Ranking nanobody variants against a MarR family regulator

The target is a MarR family winged helix-turn-helix transcriptional regulator from Pseudomonadota.

Target sequence: MDWQRQLNVLLKPLGLTQPQFAILAVCGWLTRDCEQITQHSIANFTGMDRMHISQIVSRLERDGLIEKRIDPQDQRANLLSLSKEGLAQLRIAMPVVEAFDTAFFVKTASRD

Starting nanobody, numbered sequentially along the chain: AVQLQASGGGFVQPGGSLRLSCAASGFTSSIYAMGWFRQAPGKEREFVSAILWDTGVSYYADSVKGRFTISRDNSKNTVYLQMNSLRAEDTATYYCAAPKKGGILRPSNFDYWGQGTQVTVSS

Folding the sequences together gives this model.
């Protein structure tokens, strides 16, 4: 099944790929209680490759959807958070992804 | 010139329903998308919903998903917003909007704006 390819089609009008959406969603979840997180936190939560996360985060920062700040307790680390536009875009994308996942898994189940 | 005409606002009790309409005219090329935004007094304008013209794919702010439904009539260049289960926090001026050109659908990319229609939800 080409779940990722189909999801990329749905996310394309929003300017996101599935991996970009995944990183935004994880950032939104991990910072929902006003916590700031690191790329290490994302890697631990997702199990994704650290180099791949770094590339995605850099693209999202360039696009204005994620902000980086120097960690005041560790100047060699960056804290990550969603920007205002990043949160807005996540809130638009999340229901689309949730509806797609529901429909996709119903279709796969009924094929059984 | 591009014009967007929103209508259908009004006063309604909590739990009630309203249907907004927005007719578009003056586009020289195909409409890419249309959407709805709202602004309550003292607050920033916020995204409510949008629909892609060709595919009918629809997007909703989380706060309205499951209660609001966007639809369009391509033959009339009109978009509709069916608002059900209305709450006091839905009180706002509702604006329809459209991007100038195709591309990325983001709240910041809407360029054409209609005059607002007031929706007031109060007991």
């Amino acid at each position: 099944m080409d779940w990722q390819r189909q999801l990329n089609v749905l996310l394309k009008p929003l300017g996101l790929t599935q991996p970009q959406f995944a990183i935004l969603a994880v950032c939104g979840w991990l910072t929902r209680d006003c916590e700031q997180i690191t790329q290490h936190s994302i890697a631990n939560f997702t199990g994704m490759d650290r180099m791949h996360i770094s590339q995605i985060v850099s693209r999202l920062e360039r696009d204005g959807l994620i902000e980086k700040r120097i960690d005041p307790q560790d100047q060699r680390a960056n804290l990550l958070s969603l920007s205002k536009e990043g949160l807005a875009q996540l809130r638009i994308a999340m229901p689309v992804v949730e509806a797609f996942d529901t429909a996709f898994f119903v279709k796969t189940a009924s094929r059984d | 010139a591009v014009q967007l005409q929103a209508s259908g606002g009004g006063f309604v009790q909590p739990g009630g329903s309203l249907r907004l309409s927005c007719a578009a005219s003056g586009f020289t090329s195909s409409i890419y998308a249309m959407g709805w935004f709202r602004q309550a007094p003292g607050k920033e304008r916020e995204f409510v919903s949008a629909i892609l013209w060709d595919t009918g794919v629809s997007y909703y702010a989380d706060s309205v998903k499951g209660r609001f439904t966007i639809s369009r009539d391509n033959s009339k260049n009109t978009v509709y917003l069916q608002m059900n289960s209305l709450r006091a926090e839905d009180t706002a001026t509702y604006y329809c909007a459209a991007p100038k050109k195709g591309g990325i659908l983001r709240p910041s990319n809407f360029d054409y704006w209609g005059q607002g229609t007031q929706v007031t939800v109060s007991s």

All structures and outcomes here are computed predictions, and none has been confirmed by experiment.

Step 1. Would the V57L variant, altered in the binder's CDR2, be a stronger or a weaker candidate for binding the target?

Result: Weaker, the prediction suggests. V57 has no steady contact with the target, and with the longer leucine the nanobody cannot be placed with confidence. The contacts do not explain why. The starting sequence remains the working design.

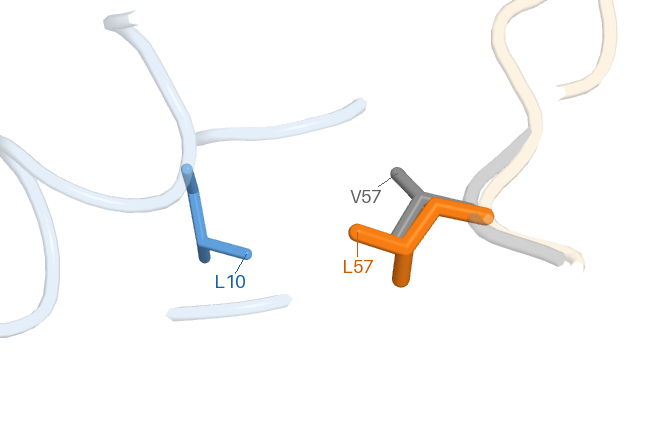
V57L overlaid on the earlier pose near target L10, with the old side chain gray, the new one orange and the target blue. Dashes in these pictures mark polar contacts in a single prediction; the text counts only contacts that most of the models share.

Step 2. What is the expected affinity change for L52Y in CDR2 together with L105Y in CDR3?

Result: A predicted decrease. L52 rests on target P13, while L105 lies against target L14 and makes backbone hydrogen bonds to P13 and Q89. The double mutant has no reliable pose. The rings may be too bulky, though neither mutation can be blamed alone, and both are dropped.

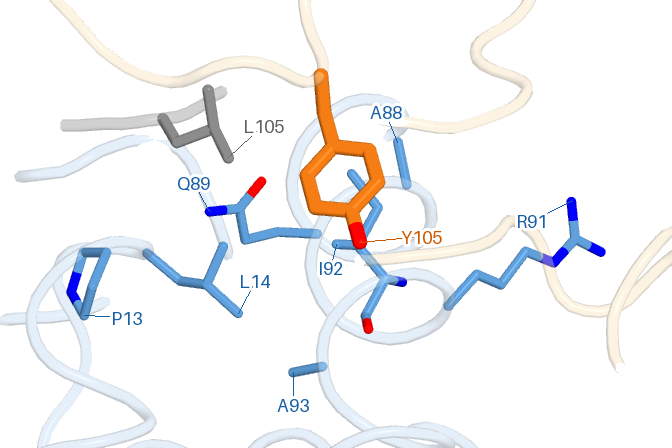
L105Y overlaid on the earlier pose near target P13, L14, Q89 and I92.

Step 3. Is the CDR3 variant P107S predicted to be better, worse or tied?

Result: Worse. P107 sits against target I92, and serine leaves the binding arrangement uncertain. Proline probably offers both a nonpolar surface and a restraint on the loop that small, polar serine lacks. P107 stays.

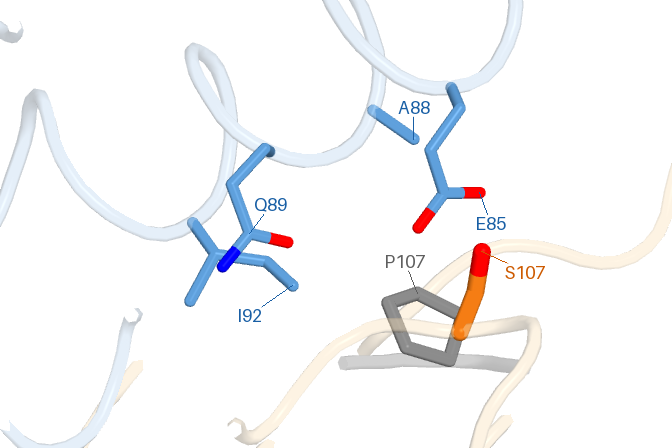
P107S with target E85, A88, Q89 and I92.

Step 4. Which direction does modelled binding move with R106D in CDR3?

Result: Downward. R106 lies along target L65, E85 and Q89 and forms a salt bridge with E85. Aspartate yields no convincing complex, plausibly because it brings a negative charge toward that glutamate and loses arginine's reach. R106 is retained.

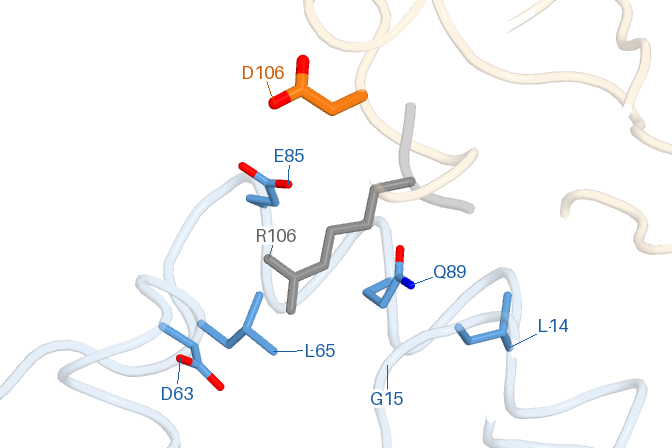
R106D overlaid on the earlier pose near target D63, L65, E85 and Q89.

Step 5. After Y59M in CDR2, how well is this binder expected to bind?

Result: Probably less well than before. Y59 covers a hydrophobic patch formed by target L14, I92 and V96. Methionine is also hydrophobic, yet gives no dependable placement, suggesting that a broad, rigid ring suits the patch better than a flexible chain. Tyrosine stays.

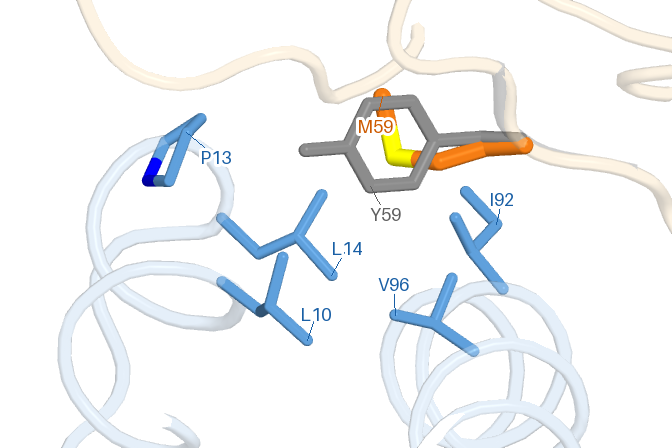
Y59M overlaid on the earlier pose near target L14, I92 and V96.

Step 6. What is the predicted consequence of L105D in CDR3?

Result: Reduced binding. With aspartate, the nanobody has no clear position on the target. The hydrogen bonds to target P13 and Q89 use the backbone of L105, which aspartate shares, so the likelier problem is a charge where leucine meets target L14. The mutation is set aside.

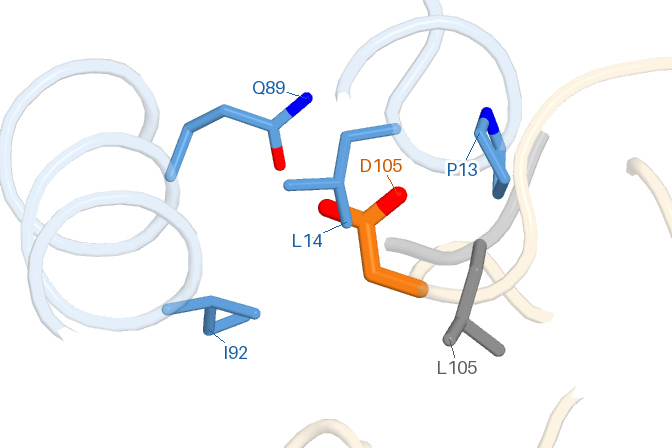
L105D with target P13, L14, Q89 and I92.

Step 7. Would A33M in CDR1 make a stronger or a weaker candidate?

Result: Stronger, by the prediction. A33 has no steady target contact, whereas methionine reaches target P13, whose nonpolar ring probably suits it. The pose also shifts: binder Y32 meets P13, V57 meets target L10, and Y59 hydrogen bonds to the L10 backbone.

The binder gives up the E44 salt bridge to target K84, the I104 contact with target G15 and the L105 backbone bond to P13. One side chain can thus rearrange contacts well beyond itself. A33M joins the working design.

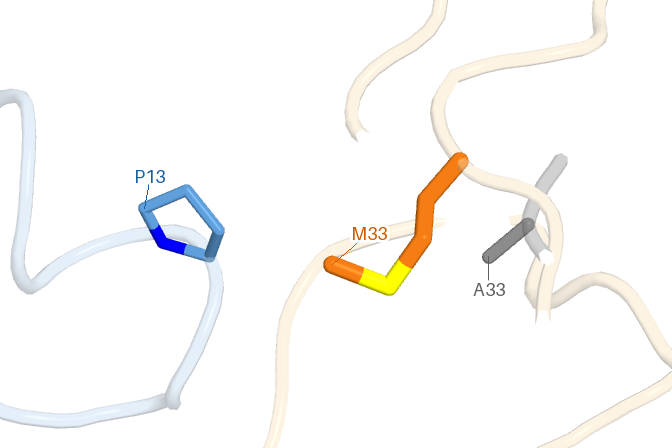
A33M with target P13.

Step 8. What affinity change is expected from L52D in CDR2?

Result: A large predicted decrease. L52 shares target P13 with binder M33, and with aspartate no trustworthy pose emerges. A carboxylate is costly to pull out of water, and a proline ring likely offers nothing in return. L52 is kept.

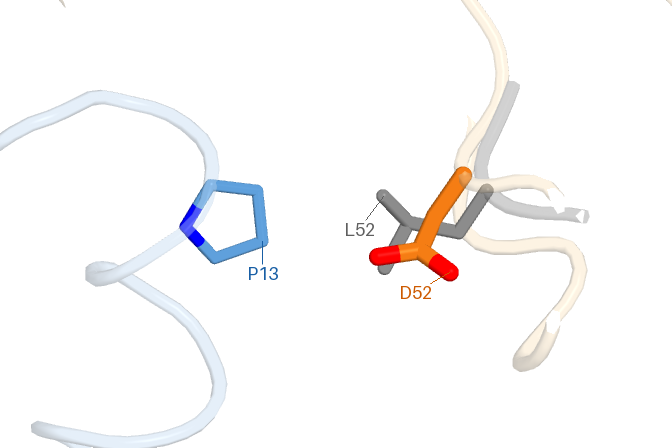
L52D with target P13.

Step 9. Which tag does the prediction give Y59K: better, worse or tie?

Result: Worse, by a wide margin. Y59 now combines its hydrogen bond to the target L10 backbone with packing against L14, I92 and V96. The lysine variant cannot be confidently positioned. Like methionine, lysine lacks the ring, and its charge probably fits this hydrophobic patch poorly. Y59 remains.

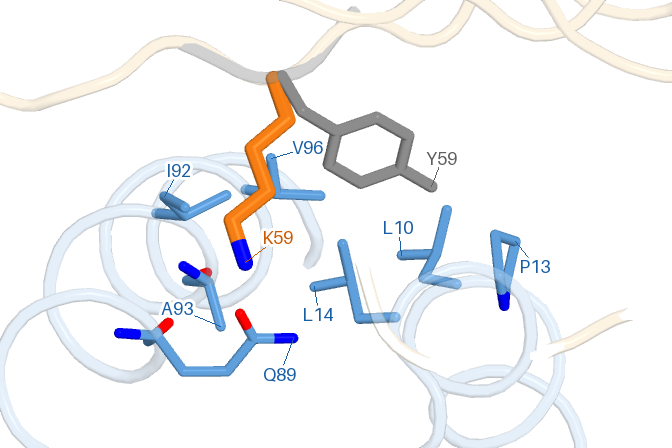
Y59K overlaid on the earlier pose near target L10, L14, I92 and V96.

Step 10. Which way does computed binding move with S58P in CDR2 plus G102P in CDR3?

Result: Upward. Position 58 only grazes target V96, as either serine or proline. G102 lightly brushes target K12 and P13, whereas P102 settles against K12, and binder I104 gains contacts with target G15 and L16. Binder Y32 leaves P13, V57 leaves target L10, and G103 loses a backbone hydrogen bond to P13.

Proline may hold a loop in a useful shape. The contacts change more at 102, but neither mutation is tested alone, so the credit cannot be divided. Both enter the working design.

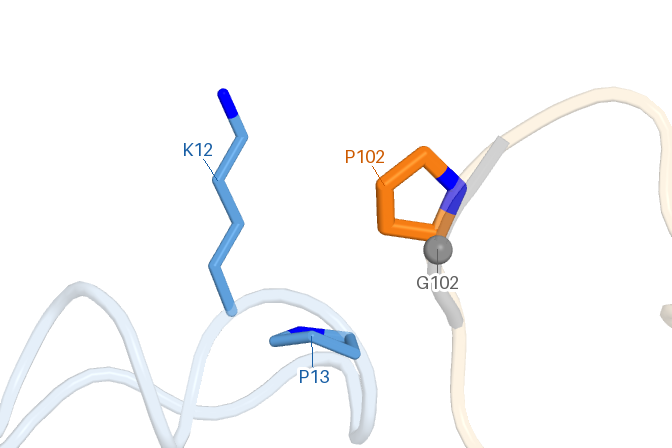
G102P with target K12 and P13.

Step 11. After M33I, how well is the nanobody predicted to bind?

Result: Probably less well than before. M33 presses against target P13, while the shorter, branched isoleucine hardly reaches it. Binder Y32 and V57 regain target P13 and L10 respectively, and I104 trades target G15 and L16 for D63. Taken with alanine, this suggests that position 33 needs length as well as hydrophobicity. M33 stays.

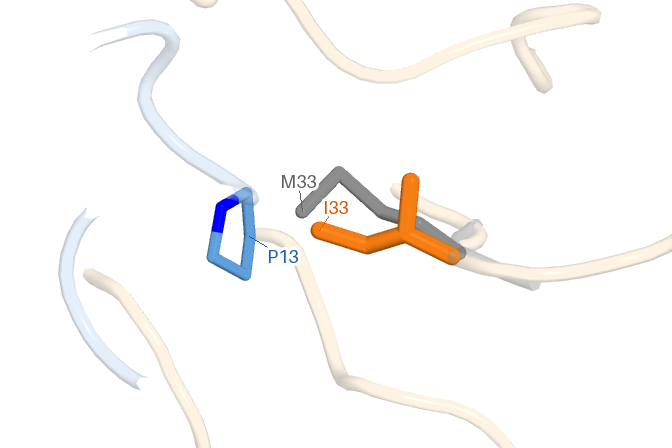
M33I with target P13.

Step 12. What does V57L do to predicted binding in the present working design?

Result: It enhances it. V57 has no steady contact, and leucine extends just far enough to brush target L10 and V96, which explains the gain only tentatively. The same mutation ranks worse in step 1, before A33M, S58P and G102P, so its effect appears to depend on the surrounding sequence and pose. V57L is carried forward.

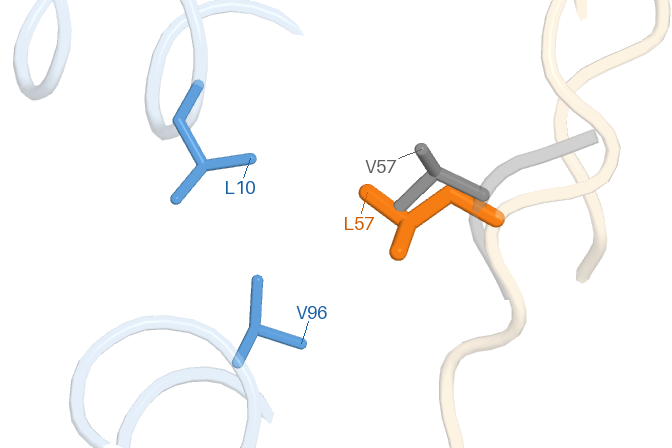
V57L with target L10 and V96.

Step 13. Would G103W with I104M, both in CDR3, give a stronger or a weaker candidate?

Result: Far weaker, as modelled. G103 skims target residues K12 through G15, and I104 nestles among target G15, L16, L65 and Q89. The double mutant has no credible pose. Tryptophan may lack room, or methionine may fit less snugly, but this step cannot separate the two. Neither is kept.

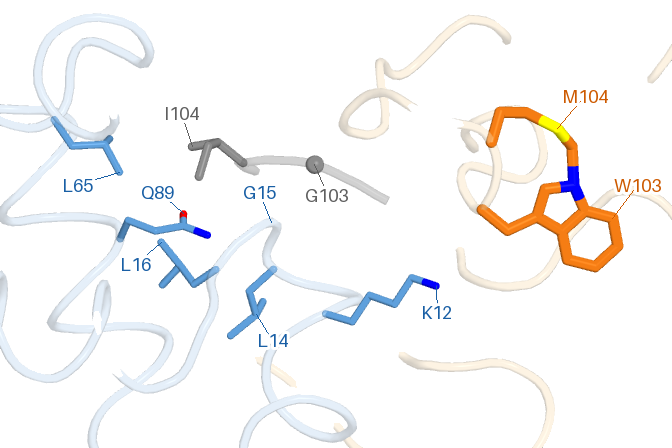
G103W and I104M overlaid on the earlier pose near target K12, G15, L16, L65 and Q89.

Step 14. What is the expected affinity change for R106N?

Result: A predicted decrease. In the working design, R106 hydrogen bonds to the backbone of target D63 and pairs with the charge of E85. Asparagine makes no steady contact, presumably because it is short and neutral, and binder I104 also loses target G15 and L16. Arginine stays.

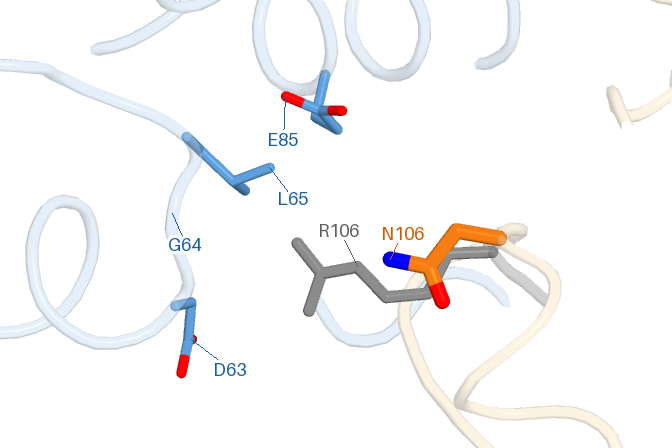
R106N with target D63, G64, L65 and E85.

Step 15. Is L57V combined with R106H predicted to be better, worse or tied?

Result: Much worse. Valine gives up the light contacts with target L10 and V96. Histidine only grazes target E85, without the salt bridge or the bond to D63, and binder I104 loses target L16. Both mutations may contribute, since one undoes step 12 and every tested replacement of R106 accompanies a decline. The working design is unchanged.

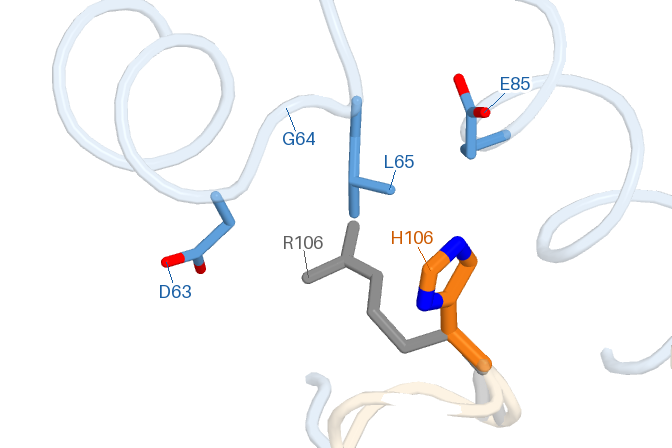
R106H with target D63, G64, L65 and E85.

Step 16. Which direction does modelled binding move with I104L?

Result: Nowhere; it stays about flat. Leucine keeps isoleucine's contacts with target L16, L65 and Q89, though not G15. Binder R106 gains packing against target E85, while P102 loses its packing on target P13. The site seems to accept either branched hydrophobic side chain. With no clear gain, I104 is retained.

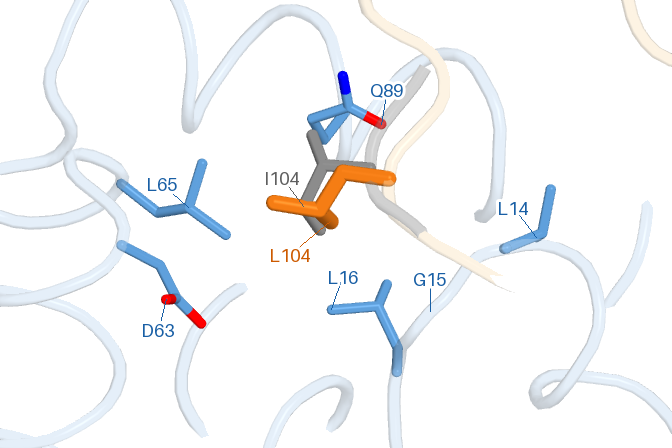
I104L with target G15, L16, L65 and Q89.

Step 17. What is the predicted consequence of G103W alone?

Result: Greatly reduced binding. Glycine passes close to target K12, P13, L14 and G15, and tryptophan leaves no well-defined complex. There is probably too little room, or the loop needs glycine's backbone freedom. G103W could therefore account for the drop in step 13, leaving the effect of I104M unknown. G103 stays.

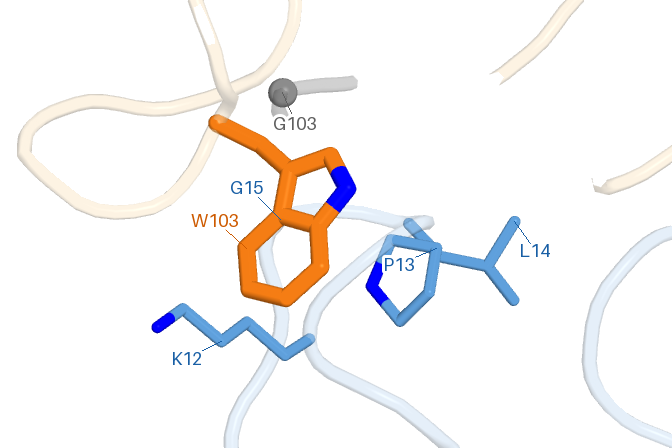
G103W overlaid on the earlier pose near target K12, P13, L14 and G15.

The best design overall carries A33M, V57L, S58P and G102P. Its predicted binding ranks far above that of the start, and its interface is modelled with moderate confidence.

Final sequence: AVQLQASGGGFVQPGGSLRLSCAASGFTSSIYMMGWFRQAPGKEREFVSAILWDTGLPYYADSVKGRFTISRDNSKNTVYLQMNSLRAEDTATYYCAAPKKPGILRPSNFDYWGQGTQVTVSS

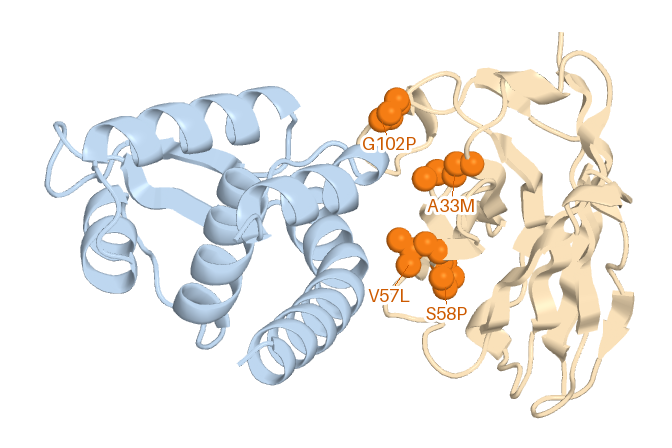
The whole final complex, with the target pale blue, the binder pale orange and the side chains that differ from the start as orange spheres.

Against this target, the predictions favor a mostly hydrophobic interface. Target P13 is best met by a long methionine at binder position 33 and leucine at 52. The patch of target L14, I92 and V96 favors the ring of Y59, supported by binder L105 and framework F47. Position 104 takes isoleucine or leucine against target L16, L65 and Q89.

Charge is favored where it has a partner: binder R106 reaches target E85 and the D63 backbone. In the framework, D62 pairs with target R91 and K65 rests on target P95, although no framework position is varied. The loops fare best with G103, P107 and the P58 and P102 pair, while L57 helps only in the later background.

The predictions argue against charged residues at 52, 59 and 105, against losing the ring at 59, against shorter side chains at 33 and 106, and against bulk at 103.